Engineer: The target is thioredoxin from Bacteroidota: MKKLLAFTCIIAISCGLYAQESINKAQFIEKVWDFENDKDAIKLKSKVPVILDFYADWCRPCKMLEPELTALQKDYKGKLIIYRINVDKERNLAALFQASSLPTIFFIDKSGTATYVRGYRTKEELKQMVDTYLITAKKAK

The starting minibinder is: PHRLSPLENRMFGIRAQIFVVMDRIEEIMEALGVVDEEYERLARRFEELMRIPDAEAELREVLAEFERLEAEMARRLARQ

Co-folded model of the target and the binder:
């Protein structure tokens, strides 16, 4: 009896590719909000809600947040998108969103209405915010 | 958590426009090899206004001043 399929589990390396995409200004304009042309207020280019994680490489609480965001994205796959923005590389985006302390996390619903928090949050806390502000926002009306 | 009001959303738009103009002015200053005192004054004013929750009118005034400065500096660059 040959068990040649055992090494198929090694392909689980691809599961680590669910890390959130870090985006620059051009990608932000293309994927999130074209603020050069949609000048009145935030207007999402995405069909689903967007979470923005403002971070820096030196920020330890930001590093602690990464696995929490990975777990969140897994639970809400297809229902929201998470992007990361490096404040040292994207100074004007950081200033626009007033990301003066790190991490700063924005939750932007499909209408462009935003809610933010500052500081580390667990996946459970992030889930509560998603359910309150992004997925069930219509119910509040 | 802080939920942005419609006013705060409009101010996002105005702030974004100001950053676009500031980037253009900074490119012109680099090309001319100059530092402009009016630009520095406007940048400090803008920085102050970003801390004020209800500053829509003031931000629009600052945007207009940046736009006038951009136009002036673009003319200076064109004469080189």
């Amino acid at each position: 009896m040959k068990k040649l399929l055992a090494f198929t589990c090694i392909i689980a390396i691809s599961c680590g590719l669910y890390a959130q995409e870090s985006i620059n200004k051009a990608q932000f304009i293309e994927k999130v909000w074209d603020f050069e042309n949609d000048k009145d207020a935030i207007k999402l280019k995405s069909k689903v809600p967007v979470i923005l994680d403002f971070y820096a490489d030196w920020c330890r609480p930001c590093k602690m947040l990464e696995p929490e965001l990975t777990a969140l994205q897994k639970d809400y796959k297809g229902k929201l998108i998470i992007y990361r923005i490096n404040v040292d590389k994207e100074r004007n985006l950081a200033a626009l969103f007033q990301a003066s302390s790190l991490p700063t996390i924005f939750f932007i619903d499909k209408s462009g209405t935003a809610t933010y928090v500052r500081g580390y949050r667990t996946k459970e806390e992030l889930k509560q915010m998603v359910d309150t502000y992004l997925i069930t926002a219509k119910k509040a009306k | 958590p802080h939920r942005l009001s419609p006013l705060e959303n409009r101010m996002f738009g105005i702030r974004a426009q100001i950053f676009v103009v500031m980037d253009r002015i900074e490119e012109i200053m680099e090309a001319l090899g100059v530092v402009d005192e009016e630009y520095e004054r406007l940048a400090r004013r803008f920085e102050e206004l970003m801390r004020i929750p209800d500053a829509e009118a003031e931000l629009r005034e600052v945007l207009a001043e940046f736009e006038r400065l951009e136009a002036e500096m673009a003319r200076r660059l064109a004469r080189q």

Analyst: All structures and effects on binding described here are computed predictions, not laboratory measurements.

Engineer: What does Q17R, in the binder's first helix, do?

Analyst: Predicted binding is essentially unchanged. Glutamine rests against the target's loop residue K39, and arginine does the same. The added positive charge finds no new partner, and the starting design remains the parent.

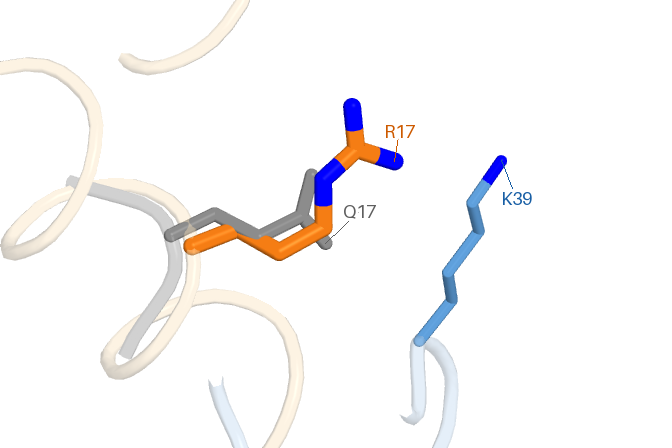
Q17R is shown beside target K39, with the old side chain in gray, the new one in orange and the target in blue. In every panel, a dashed line is a polar contact in that particular model; some don't hold up in repeat predictions, and the text doesn't count them.

Engineer: What about R3P, in the binder's N-terminal loop?

Analyst: This variant is predicted to bind worse. Arginine forms a salt bridge with target D109 and lies against T113 and Y133. Proline keeps Y133 and picks up T115 in place of T113, but it has no charge to pair with D109. Binder P1 also loses its contact with target V117. The lost contacts or proline's constrained backbone could be responsible, and R3 stays.

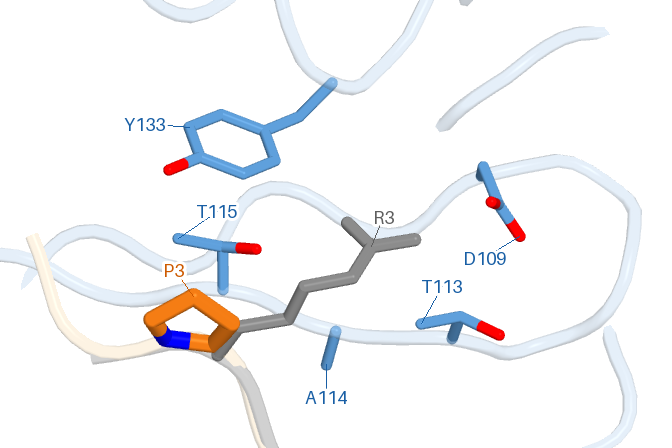
R3P is shown with target D109, T113, A114, T115 and Y133.

Engineer: How does N9Q, in the first helix, fare?

Analyst: Predicted affinity rises. Asparagine only grazes target D40, A41, I42, G112 and T113, whereas glutamine settles against T113, on a strand. The extra methylene probably lets the same amide group reach the surface properly. Although binder P1 loses its contact with target M129, this variant becomes the parent.

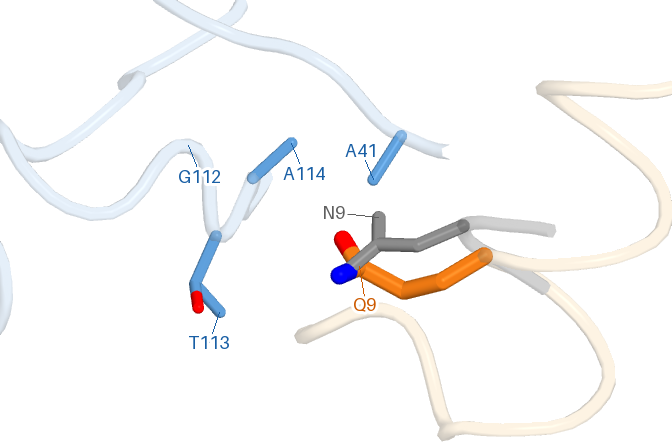
N9Q is shown with target A41, G112, T113 and A114.

Engineer: And G13V, one turn along that helix?

Analyst: It is predicted to strengthen binding greatly. Glycine has no side chain and only skims target K39. Valine fits against W33, D40 and A41 in the target's loop, and binder Q9 gains a hydrogen bond to the backbone of target G112. Valine likely fills an empty space with nonpolar surface, and replacing glycine may also steady the helix. The parent is now N9Q/G13V.

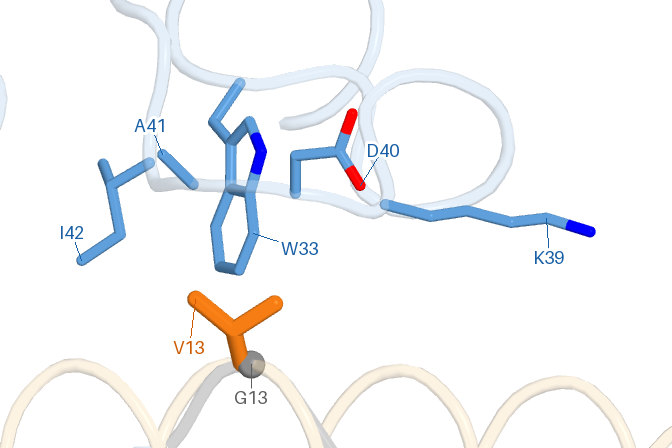
G13V is shown with target W33, K39, D40, A41 and I42.

Engineer: What happens with V13W at the same position?

Analyst: Predicted binding is sharply reduced. Tryptophan still meets target D40 and A41, leans on K39 and hydrogen bonds to the backbone of D38 and K39. However, it gives up valine's contact with target W33, and binder Q9 loses its bond to target G112. The large double ring seems unable to sit where valine does, and its new hydrogen bonds apparently do not compensate. The parent keeps V13.

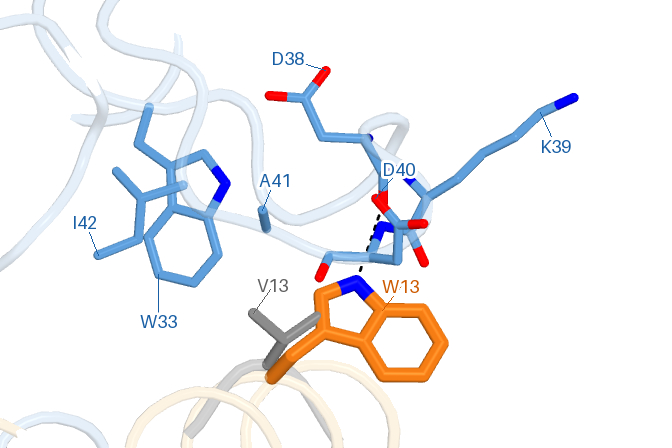
V13W is shown with target W33 and the stretch from D38 to I42.

Engineer: What does the reversion Q9N do in this parent?

Analyst: It is predicted to weaken binding. Here glutamine hydrogen bonds to the backbone of target G112 and A114, while asparagine only brushes I42 and G112. Binder V13 gains a contact with target K39, but that does not make up the difference. The result agrees with the earlier comparison in suggesting that asparagine is too short, so Q9 is retained.

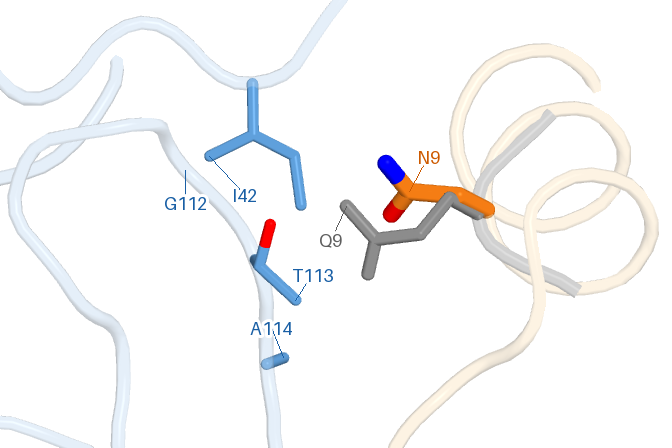
Q9N is shown with target I42, G112, T113 and A114.

Engineer: How does Q17I, in the first helix, compare with the parent?

Analyst: It is predicted to bind far worse. Isoleucine touches target K39 just as glutamine does, so the local contact does not explain the drop. Elsewhere, binder V13 gains a contact with target K39, and binder R15 loses its hydrogen bond to the backbone of target L96. A side chain branched close to the backbone may shift how the helix sits, though that is only an inference. Q17 stays.

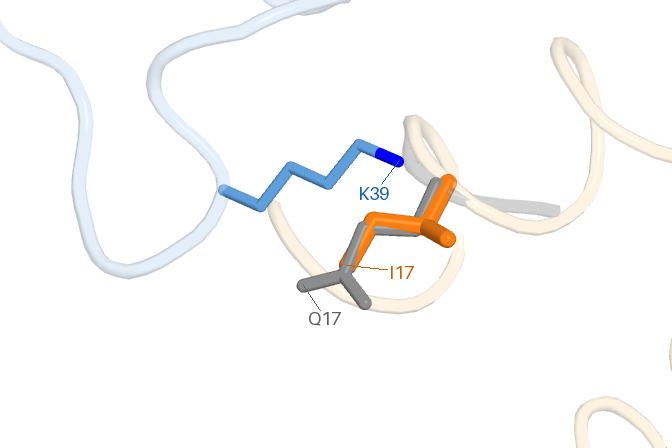
Q17I is shown beside target K39.

Engineer: What about F12Y, also in the first helix?

Analyst: Predicted affinity holds about level. Phenylalanine sits in a hydrophobic patch made of target W33, I42, L96 and F97. Tyrosine, with its added hydroxyl, contacts target F97 and F106, while binder V13 gains target K39. One set of contacts appears to substitute for the other without a net benefit, and the mutation is not kept.

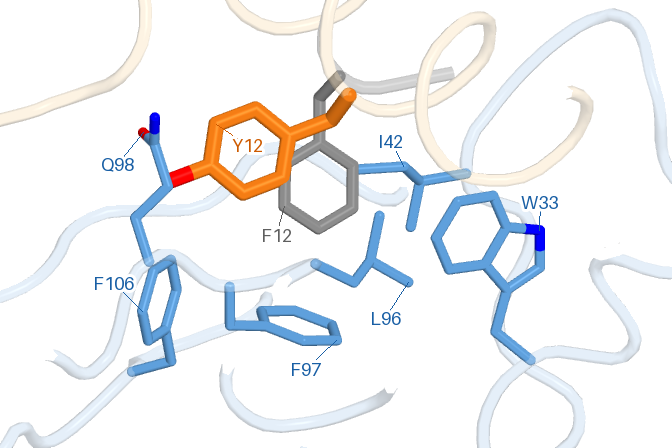
F12Y is shown with target W33, I42, L96, F97, Q98 and F106.

Engineer: And F12L?

Analyst: That variant is predicted to bind better. Leucine touches the same target residues as phenylalanine, W33, I42, L96 and F97, so this patch does not need an aromatic partner. A smaller aliphatic side chain may fit more comfortably, although the contacts alone do not show why. The gain comes even though binder R3 loses its salt bridge with target D109. The parent becomes N9Q/F12L/G13V.

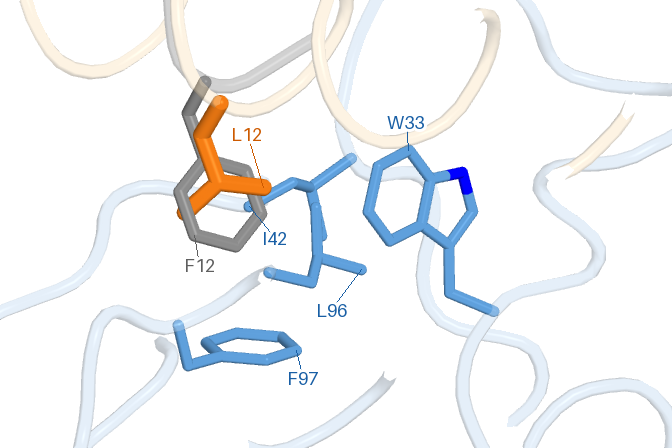
F12L is shown with target W33, I42, L96 and F97.

Engineer: Q9E puts a negative charge on the first helix. What follows?

Analyst: The mutation is predicted to be harmless, with no gain either. Glutamine's hydrogen bonds to the backbone of target G112 and A114 disappear, and glutamate makes only glancing contact with T113 and A114. That fits a carboxylate's inability to donate hydrogen bonds, but the level outcome suggests those bonds are dispensable in this parent. Q9 remains.

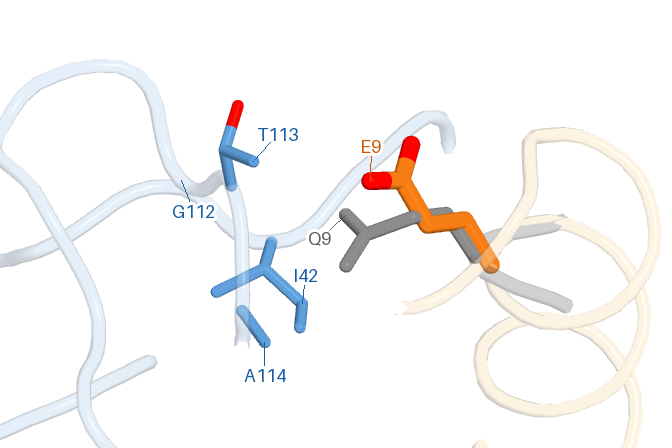
Q9E is shown with target I42, G112, T113 and A114.

Engineer: What is the effect of I52M, in a later loop of the binder?

Analyst: Predicted binding is about the same. Neither isoleucine nor methionine makes lasting contact with the target, so this exchange of nonpolar side chains has little apparent bearing on the interface. The parent keeps I52.

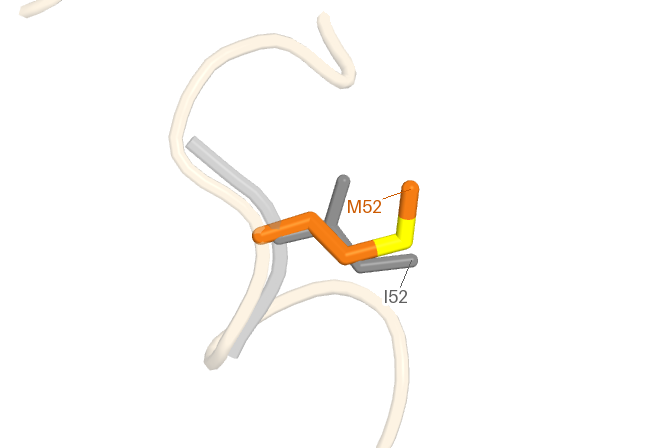
I52M is shown with no target residue close enough to be drawn.

Engineer: Back in the first helix, how does V13Y do?

Analyst: It is predicted to bind about as well as the parent. Tyrosine retains valine's contacts with target W33, D40 and A41 and adds I42, which binder L12 in turn loses. Position 13 can therefore take an aromatic ring. Valine and tyrosine both reach target W33, whereas glycine and tryptophan do not, which may be the important difference. The comparison is imperfect, because tyrosine sits beside binder L12 and tryptophan beside F12. V13 is retained.

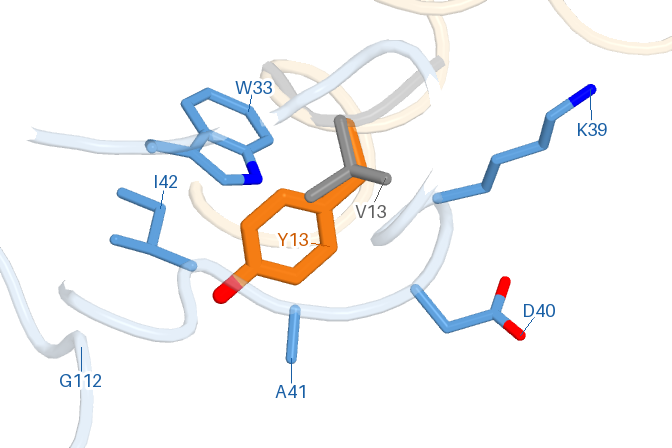
V13Y is shown with target W33, K39, D40, A41, I42 and G112.

Engineer: What about P1V, at the binder's N-terminus?

Analyst: Predicted affinity hardly moves. Proline and valine both lie against target V117, M129 and Y133. Either small nonpolar side chain seems adequate to cover this largely hydrophobic surface, and P1 stays.

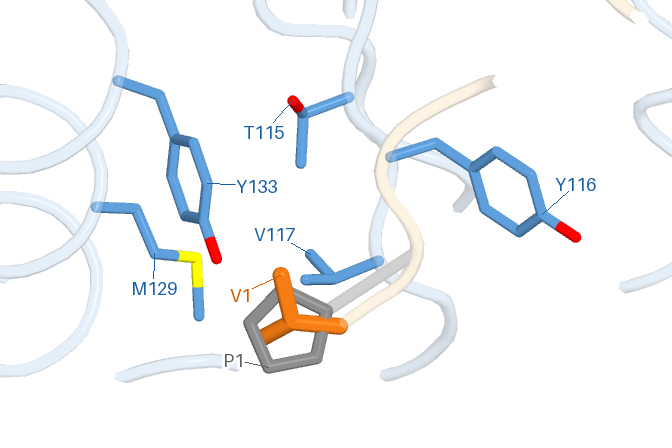
P1V is shown with target T115, Y116, V117, M129 and Y133.

Engineer: And H2I, next to it in the loop?

Analyst: This mutation is predicted to be neutral. Histidine and isoleucine each rest against target Y116 and form a backbone-to-backbone hydrogen bond with it. That bond uses no side-chain atoms, which probably explains why such different residues serve equally well. The parent keeps H2.

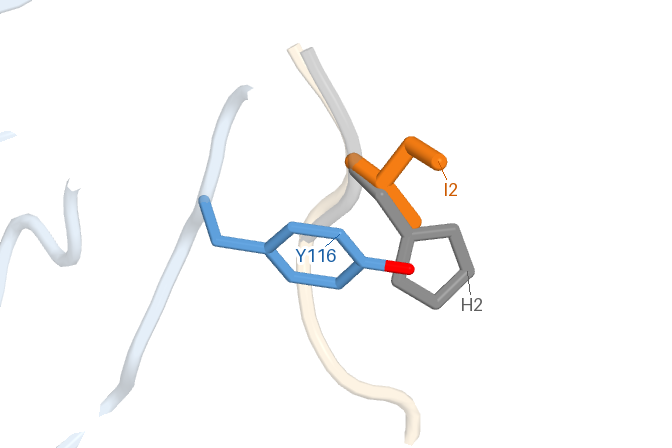
H2I is shown beside target Y116.

Engineer: What does Q9Y do in the first helix?

Analyst: It leaves predicted binding roughly unchanged. In place of glutamine's bonds to target G112 and A114, tyrosine lies against A41 and I42 in the target's loop and hydrogen bonds to the I42 backbone. Binder R15 gains contact with target L96, while binder V13 loses target W33 and A41. The gains and losses may cancel, so contact between position 13 and target W33 is not an absolute requirement. Q9 stays.

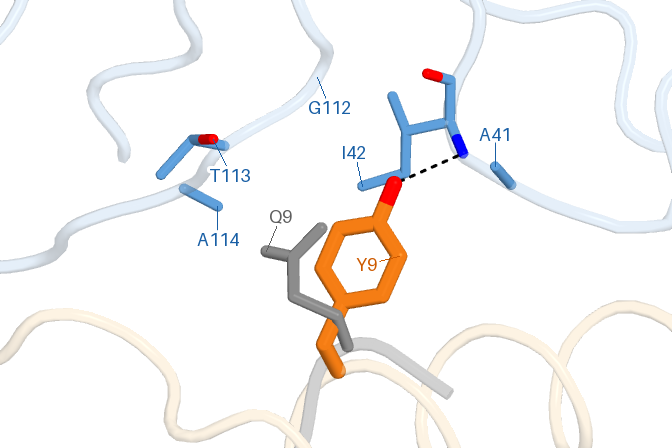
Q9Y is shown with target A41, I42, G112, T113 and A114.

Engineer: How does Q17R behave in the current parent?

Analyst: Predicted affinity is again about the same. Arginine and glutamine both contact target K39, as they do in the starting background. Both are long, flexible and polar at the tip, which may be why they are interchangeable where isoleucine is not. The mutation is not carried forward.

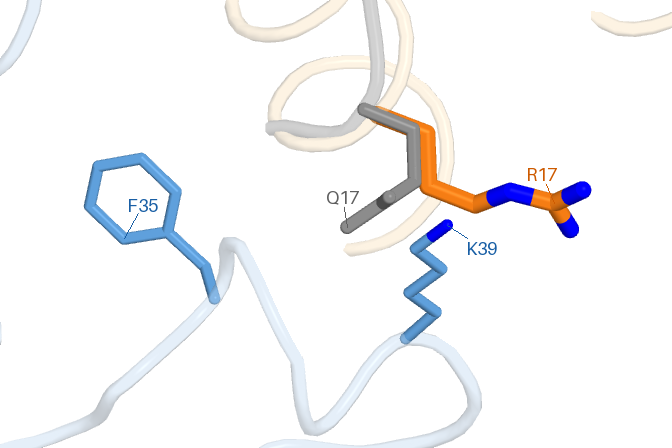
Q17R is shown with target F35 and K39.

Engineer: What about M50L, in the binder's second helix?

Analyst: It is predicted to neither strengthen nor weaken binding appreciably. Methionine hydrogen bonds to target Q98 through its own backbone, and leucine preserves that bond. The choice between these side chains seems to matter little, so M50 remains.

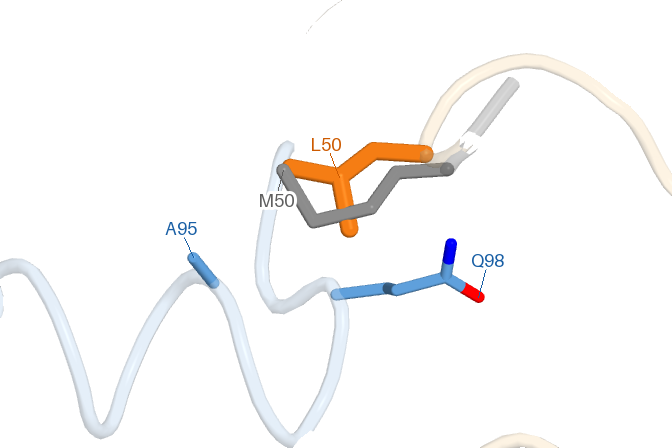
M50L is shown with target A95 and Q98.

Engineer: Which design is best overall?

Analyst: N9Q/F12L/G13V, which is predicted to bind far better than the start and has a confidently modelled interface. Its sequence is: PHRLSPLEQRMLVIRAQIFVVMDRIEEIMEALGVVDEEYERLARRFEELMRIPDAEAELREVLAEFERLEAEMARRLARQ

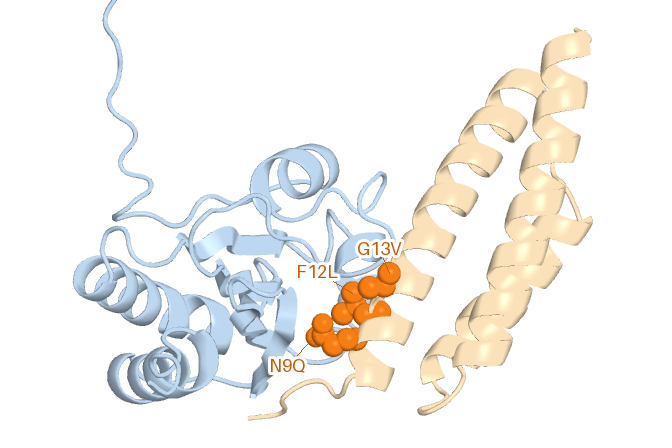
The whole final complex is shown with the target in pale blue, the binder in pale orange and the N9Q/F12L/G13V side chains as orange spheres.

Engineer: What does this target want from a binder?

Analyst: The predictions favor a helix that places well-fitting nonpolar side chains around target W33. At binder position 12, leucine suits the patch of target W33, I42, L96 and F97 better than phenylalanine or tyrosine does. At position 13, valine gives a large predicted gain over glycine, and tyrosine does about as well. Position 9 appears to need more reach than asparagine offers, with glutamine, glutamate and tyrosine all comparable. Position 17, beside target K39, favors a flexible polar residue such as glutamine or arginine.

The binder's N-terminal loop adds backbone hydrogen bonds from H2 and L4 to target Y116 and A114, and positions 1 and 2 tolerate substitutions that preserve their contacts, as does position 50. Along the first helix, binder A16, F19 and V20 together cover a surface that includes target F35, A95 and L96. Binder R15 bonds to the backbone of target L96, and binder D23 pairs with target K25. No variant changes those helix residues or L4, so their preferences remain open.

The predictions argue against proline at binder position 3, asparagine at 9, glycine or tryptophan at 13, and isoleucine at 17. Overall, they seem to favor side-chain fit more than any individual hydrogen bond or salt bridge.